Engineer: A lone cysteine sits among the mostly helical residues of this site on a Crp/Fnr family transcriptional regulator from Catenibacterium.

The target sequence: MKEIKDKLLIEKYSDSISSYVHLDNVSLQMFEFEKGELMIQPSFHFHSIYFLVKGSVNVYSIQADGRQFVTGVKKEIPILGDIEFVTKKKPHLFVEALENVVVLSIDTLRYEKELNEDVLFLHSVIHSCVDIIQSAQHEQNFMSLEEKVIAYMKYQCDDHILRRIEKTSEILHCSRRQLQRVLHELVEKDILTKLSKGVYCFKK

The starting minibinder, 74 residues long: SEDRASEDLKRLLRAIRRVARESGAEDPEYEAEAREFERRLERRDVDDYVEFLEAFAKFYYDYARRILRHMARR

The predicted pose of the binder on its target:
């Protein structure tokens, strides 16, 4: 994490977040993160609100068996640290920079009163929360479709070969687009091989 | 406007209740709280809007945390 102290740059980006928070009574800092850096992590209290002004992040948890549960990439409301601010609890989710990331930051220990009295900000954090749970639901549904495709190929395809995209999407209750995306991901994971257009088998 | 803000919050209540139901994380106490928030919005029974939003946000995040924990378990 590198602090950017350029006041003109901070002022330039502050306009982009003025629709989410009133800036009259808070001071902003600016930070830059490199690809792969953890911006928020469990085990440490987090006392900031970040507004994502450049780059993208991944939000996820690690389950007891070591597997990653991805809640997705948050897109509509660019606020981070809102969960910890509202709940007053340590983070449960990791926030990892997927590329170079720039944030504007508000210290929540210093500005708790101002933020809790800011109606615009309170609306913004509630909208941010719905983005998180809807993204997590989407990721859960996608993973379930992968399991369904594998089971379909194992137990409902005579030679373990998927040949009928349209029929398969109807059987699995998904769109053709969703099915094609899942098949592509399974090929990239070396679980399936694409034999020809619309025809897939297990990789041997 | 106040009417737009009220409708927005009602849409957010419906959204979290839908996700809770679809993920199997629905809880009678959280559902009762959601219905009470909706009733207050419908009847404009909100004296201090800042206090209302703070309570709404805390409820919303508490329910969201339950949902996320439920989704993570199999």

How do they meet?

Analyst: Binder helices 1 and 3 lie against the site, with binder Y60 and Y61 touching that cysteine, C129. Every structure and outcome here is a computed prediction, not an assay result.

Engineer: Each mutant changes the incumbent, the best binder so far. What does L53F do in helix 3?

Analyst: It is predicted to be severely damaging. Leucine nestles against target V119, L122 and H123, whereas the mutant has no reliable placement. The ring is probably too bulky there.

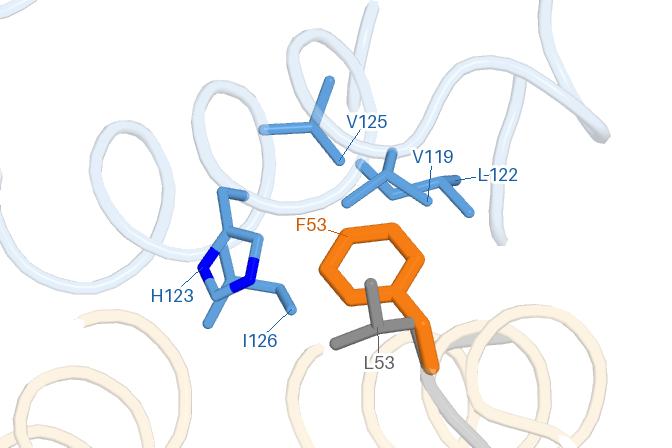
L53F overlaid on the earlier pose, with the old side chain gray, the new one orange, and target residues including V119, L122 and H123 blue. Throughout, dashed lines are the polar contacts of just the one model drawn; the description keeps to bonds found in a majority of the models.

Engineer: And A72L, near the end of that helix?

Analyst: That change is predicted to be damaging. Alanine rests on target F69; leucine keeps that contact and reaches target S61, so the contacts alone don't explain the loss.

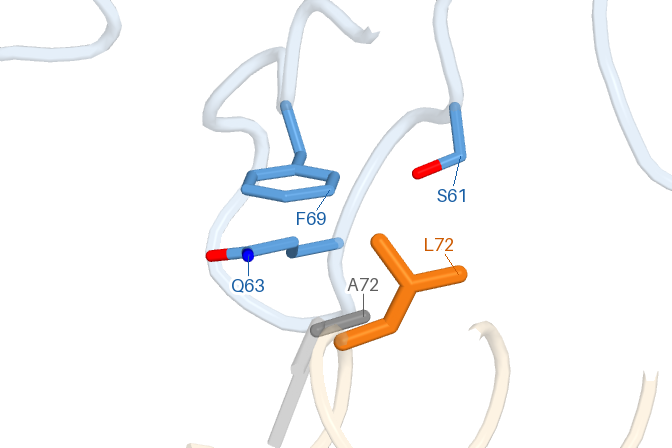
A72L with target S61, Q63 and F69.

Engineer: What about M71V, next door?

Analyst: The prediction is that it is highly damaging. Methionine spans target F69, A136, Q137 and Q140, and with valine no dependable pose emerges. A short, branched side chain likely cannot bridge that strand and helix.

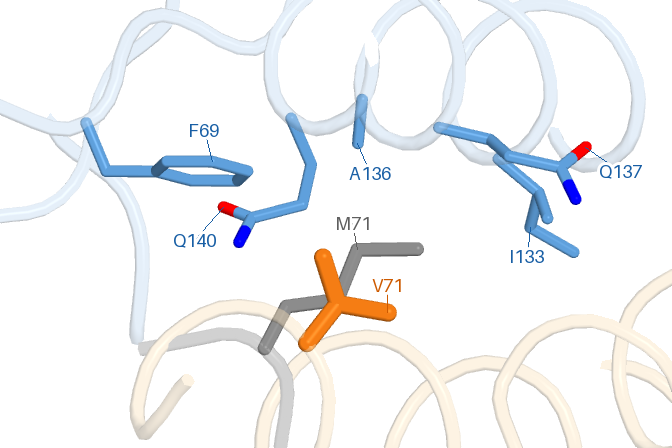
M71V beside target F69, A136, Q137 and Q140.

Engineer: How does K58R fare, midway along helix 3?

Analyst: It is predicted to be advantageous, and this mutant becomes the incumbent. Both side chains are positive and only graze target V86, leaving the reason unclear.

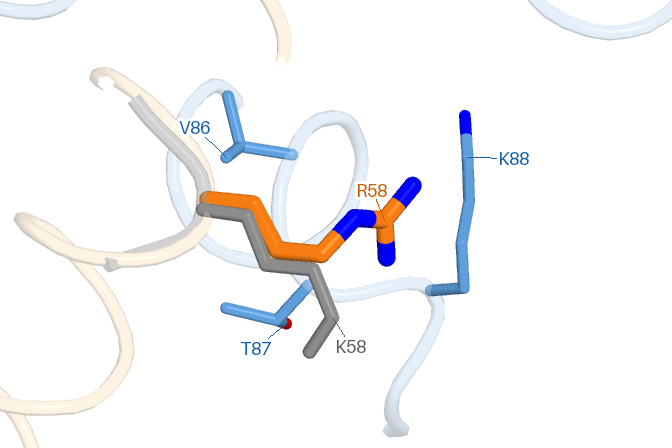
K58R near target V86, T87 and K88.

Engineer: With R58 in place, what about L53I?

Analyst: It is predicted to be tolerated, with no real gain, so leucine stays. Isoleucine keeps target L122 and H123 and trades V119 for I126. Given the phenylalanine result, this spot seems to suit an aliphatic group of leucine's size.

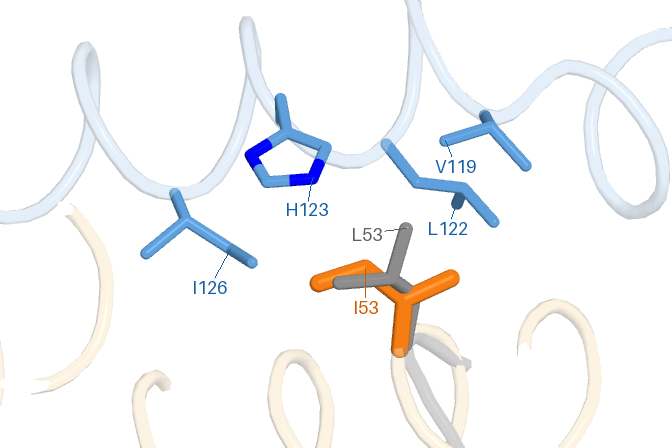
L53I among target V119, L122, H123 and I126.

Engineer: And L68Y, later in helix 3?

Analyst: This one is predicted to be severely damaging. Leucine lies against target I132 and I133, while the tyrosine mutant cannot be placed with confidence. Its larger, polar-tipped ring may not fit against those isoleucines.

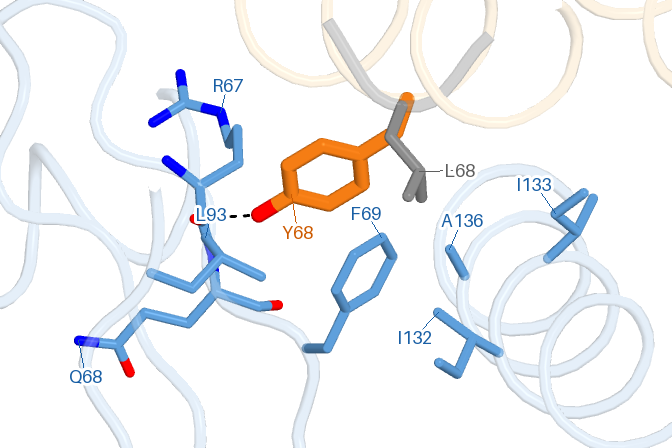
L68Y with target F69, L93, I132 and I133.

Engineer: What happens with Y60R, in the same helix?

Analyst: Arginine is predicted to be very damaging. Tyrosine covers target I126, C129 and V130; the mutant's pose is uncertain. Pressing a charge onto this nonpolar patch is plausibly costly.

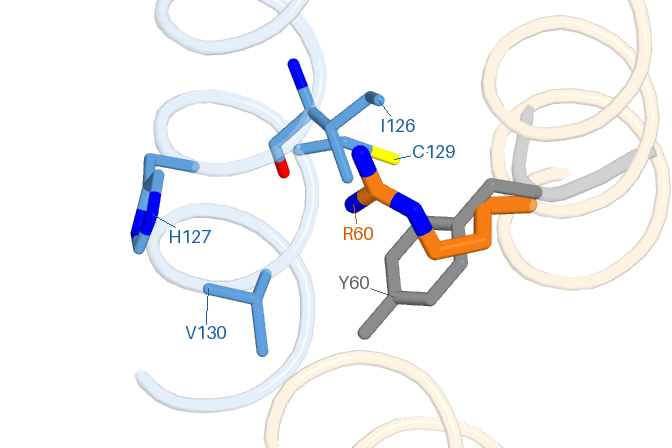
Y60R overlaid on the earlier pose, near target I126, C129 and V130.

Engineer: How about R65L, also in helix 3?

Analyst: It is predicted to be strongly advantageous and joins R58 in the incumbent. Arginine touches target I83, T87 and H92 and hydrogen-bonds to H92, but sits near the target's positive K89. Leucine keeps only I83. Relief from repulsion, together with a nonpolar contact, probably outweighs the lost bond.

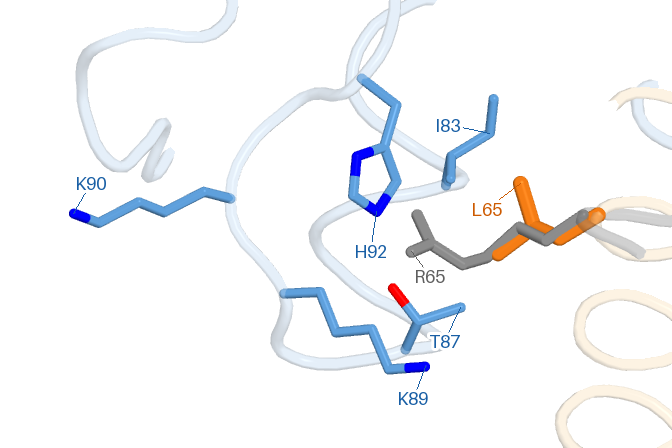
R65L with target I83, T87, K89 and H92.

Engineer: Over in helix 1, what does D8N do?

Analyst: It is predicted to be damaging. Aspartate hydrogen-bonds to target H127, while asparagine makes no lasting contact, and binder L68 also loses target I133. The carboxylate may be the better partner for that histidine.

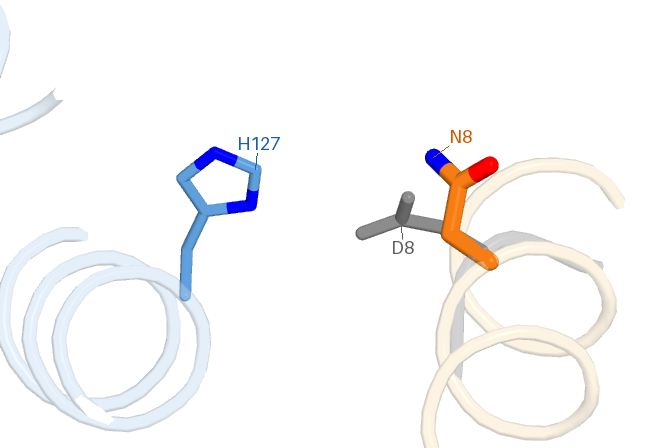
D8N beside target H127.

Engineer: Back in helix 3, M71N?

Analyst: That is predicted to be heavily damaging. Methionine contacts target F69, A136, Q137 and Q140, with a backbone hydrogen bond to Q140; asparagine merely brushes F69 and Q140. Despite new contacts elsewhere, binder Y60 loses target I126 and binder L68 loses target I133. As with valine, nonpolar reach seems to be missing.

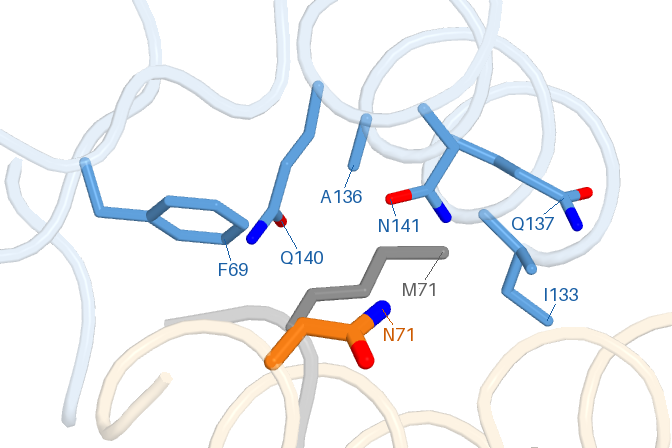
M71N with target F69, A136, Q137 and Q140.

Engineer: And Y49L, early in helix 3?

Analyst: Leucine is predicted to be sharply damaging here. It retains tyrosine's contact with target V119 but cannot hydrogen-bond to target H123, suggesting that the hydroxyl, and perhaps the ring, matters.

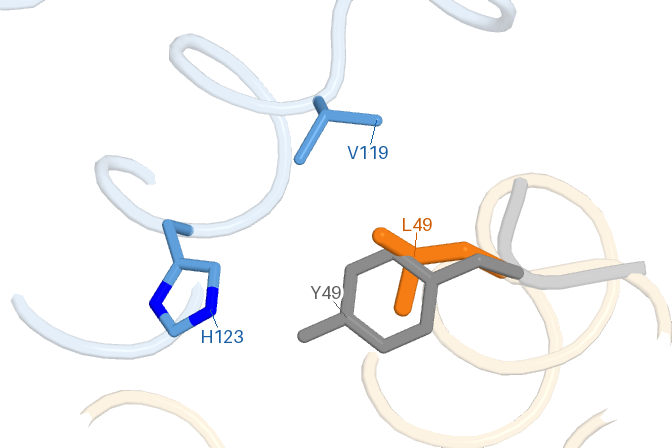
Y49L beside target V119 and H123.

Engineer: What of A57Y, two turns along?

Analyst: It is predicted to be severely damaging. Alanine touches target I126; tyrosine adds target V86 and L122 and a hydrogen bond to N116. Binder L12 gains target I126, but binder E54 loses target N116. Crowding could be responsible, though the contacts don't establish it.

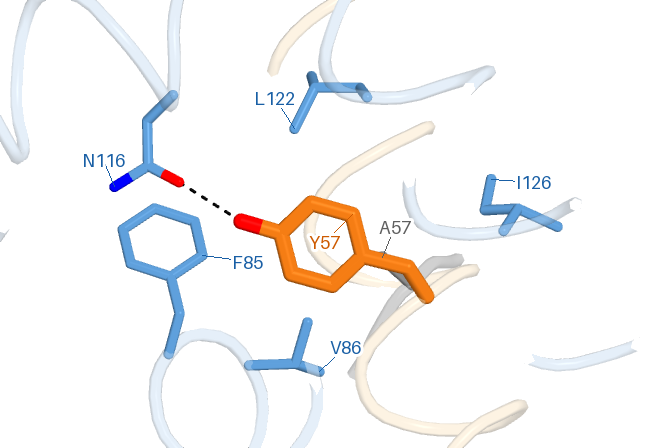
A57Y among target V86, N116, L122 and I126.

Engineer: How does R74S do, in the terminal loop?

Analyst: The change is predicted to be tolerated, leaving the incumbent as it is. Arginine skims target R67 and Q140, and serine only Q140, so little seems at stake.

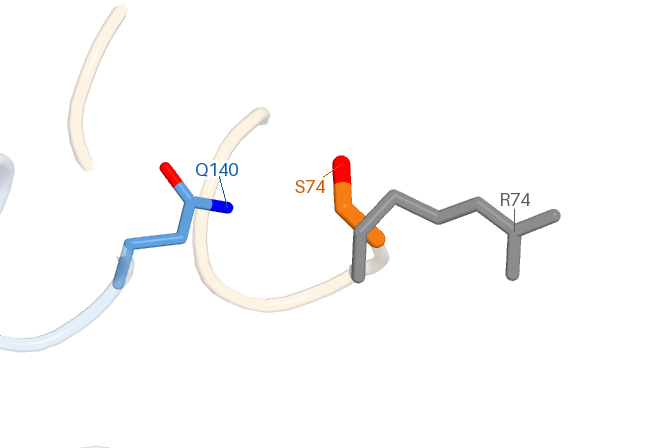
R74S near target Q140.

Engineer: And V19A in helix 1?

Analyst: It is predicted to be tolerated, though it isn't carried forward. Valine rests on target I133 and Q137, which alanine hardly reaches. Binder E22 loses its hydrogen bond to target Q137, and binder Y60 and L68 shed contacts. New packing by binder E54 on target L122 and binder A64 on target I133 may compensate.

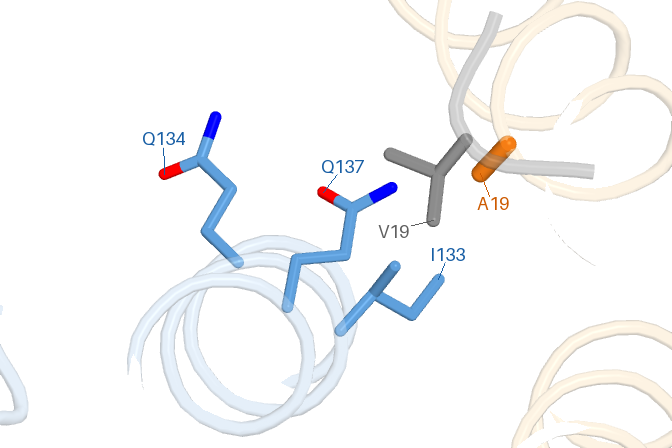
V19A with target I133, Q134 and Q137.

Engineer: What does Y60M do in helix 3?

Analyst: Methionine is predicted to be advantageous and enters the incumbent. It touches target I126, C129 and V130 more lightly than tyrosine, while binder L9 and L12 gain contact with I126. A flexible side chain may let helix 1 settle closer without bringing in arginine's charge.

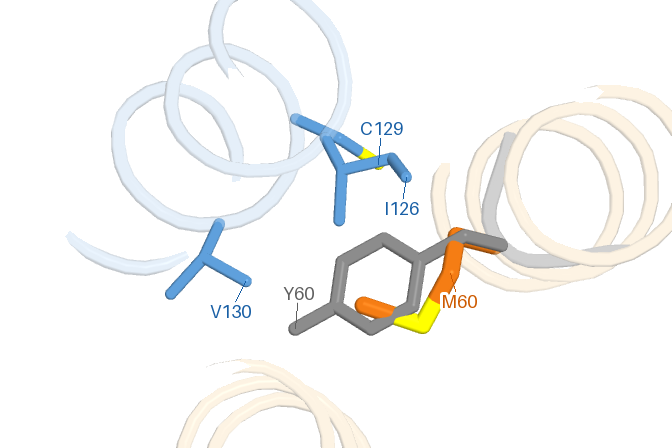
Y60M beside target I126, C129 and V130.

Engineer: How about A55E, in the same helix?

Analyst: It is predicted to be tolerated, and the incumbent stands. Neither residue makes steady contact with the target, which probably explains why the added charge matters little.

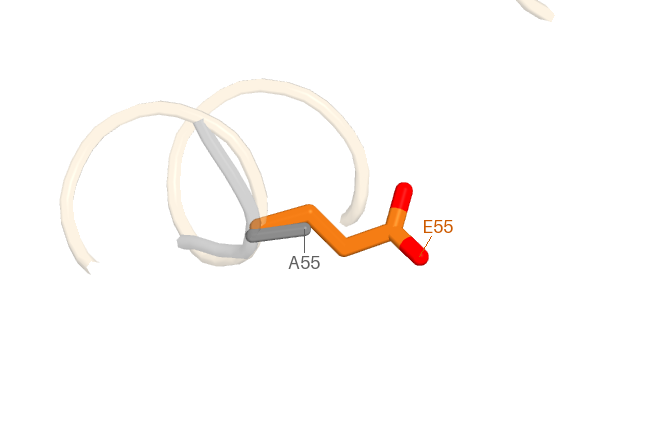
A55E, with no target residue close enough to draw.

Engineer: And R11N in helix 1?

Analyst: That too is predicted to be tolerated, and isn't kept. Arginine's glancing contact with target H127 disappears with asparagine and appears dispensable.

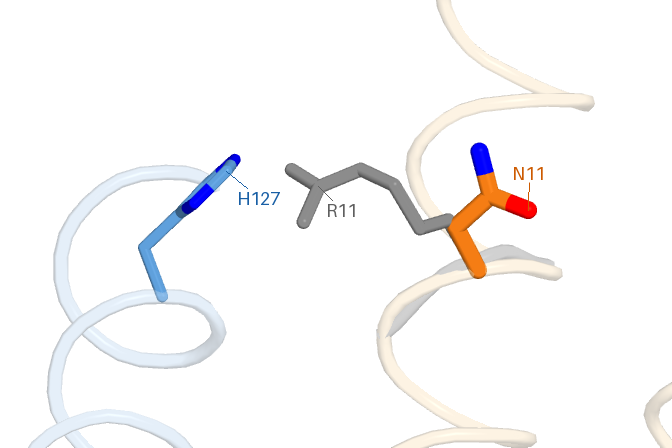
R11N near target H127.

Engineer: Which design comes out best overall?

Analyst: K58R/Y60M/R65L, which is predicted to bind far better than the start and has a confidently modelled interface. In it, binder R58 rests against target V86 and T87.

Its sequence: SEDRASEDLKRLLRAIRRVARESGAEDPEYEAEAREFERRLERRDVDDYVEFLEAFARFMYDYALRILRHMARR

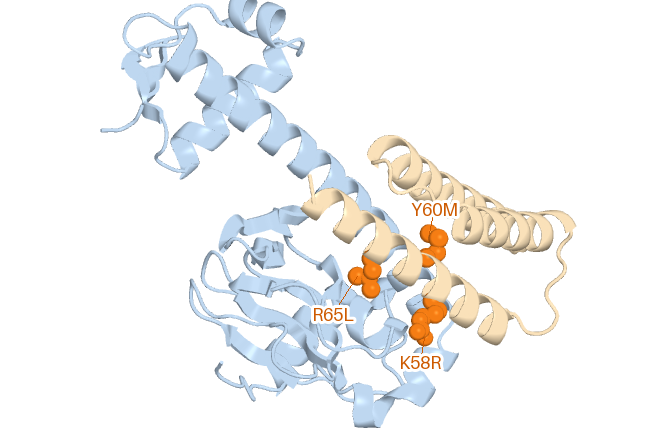
The whole final complex, target pale blue and binder pale orange, with the K58R/Y60M/R65L side chains as orange spheres.

Engineer: So what does this target want from a binder?

Analyst: The predictions favor nonpolar packing along the target helix from V119 to I133, edged by hydrogen bonds from binder Y49 to target H123 and binder D8 to target H127. Binder Y61 also packs among target I83, V86, V125 and C129 and bonds to D82, though no mutant tests it.

On the binder, they favor leucine or isoleucine at 53, small alanine at 57 and 72, arginine at 58, flexible methionine at 60 and 71, and leucine at 65 and 68. Positions 11, 19, 55 and 74 look more forgiving.

They disfavor aromatic bulk at 53, 57 and 68, shorter side chains at 71, and losing either histidine's hydrogen bond. Positive charge looks best avoided at binder 60, over the nonpolar patch, and at binder 65, beside target K89.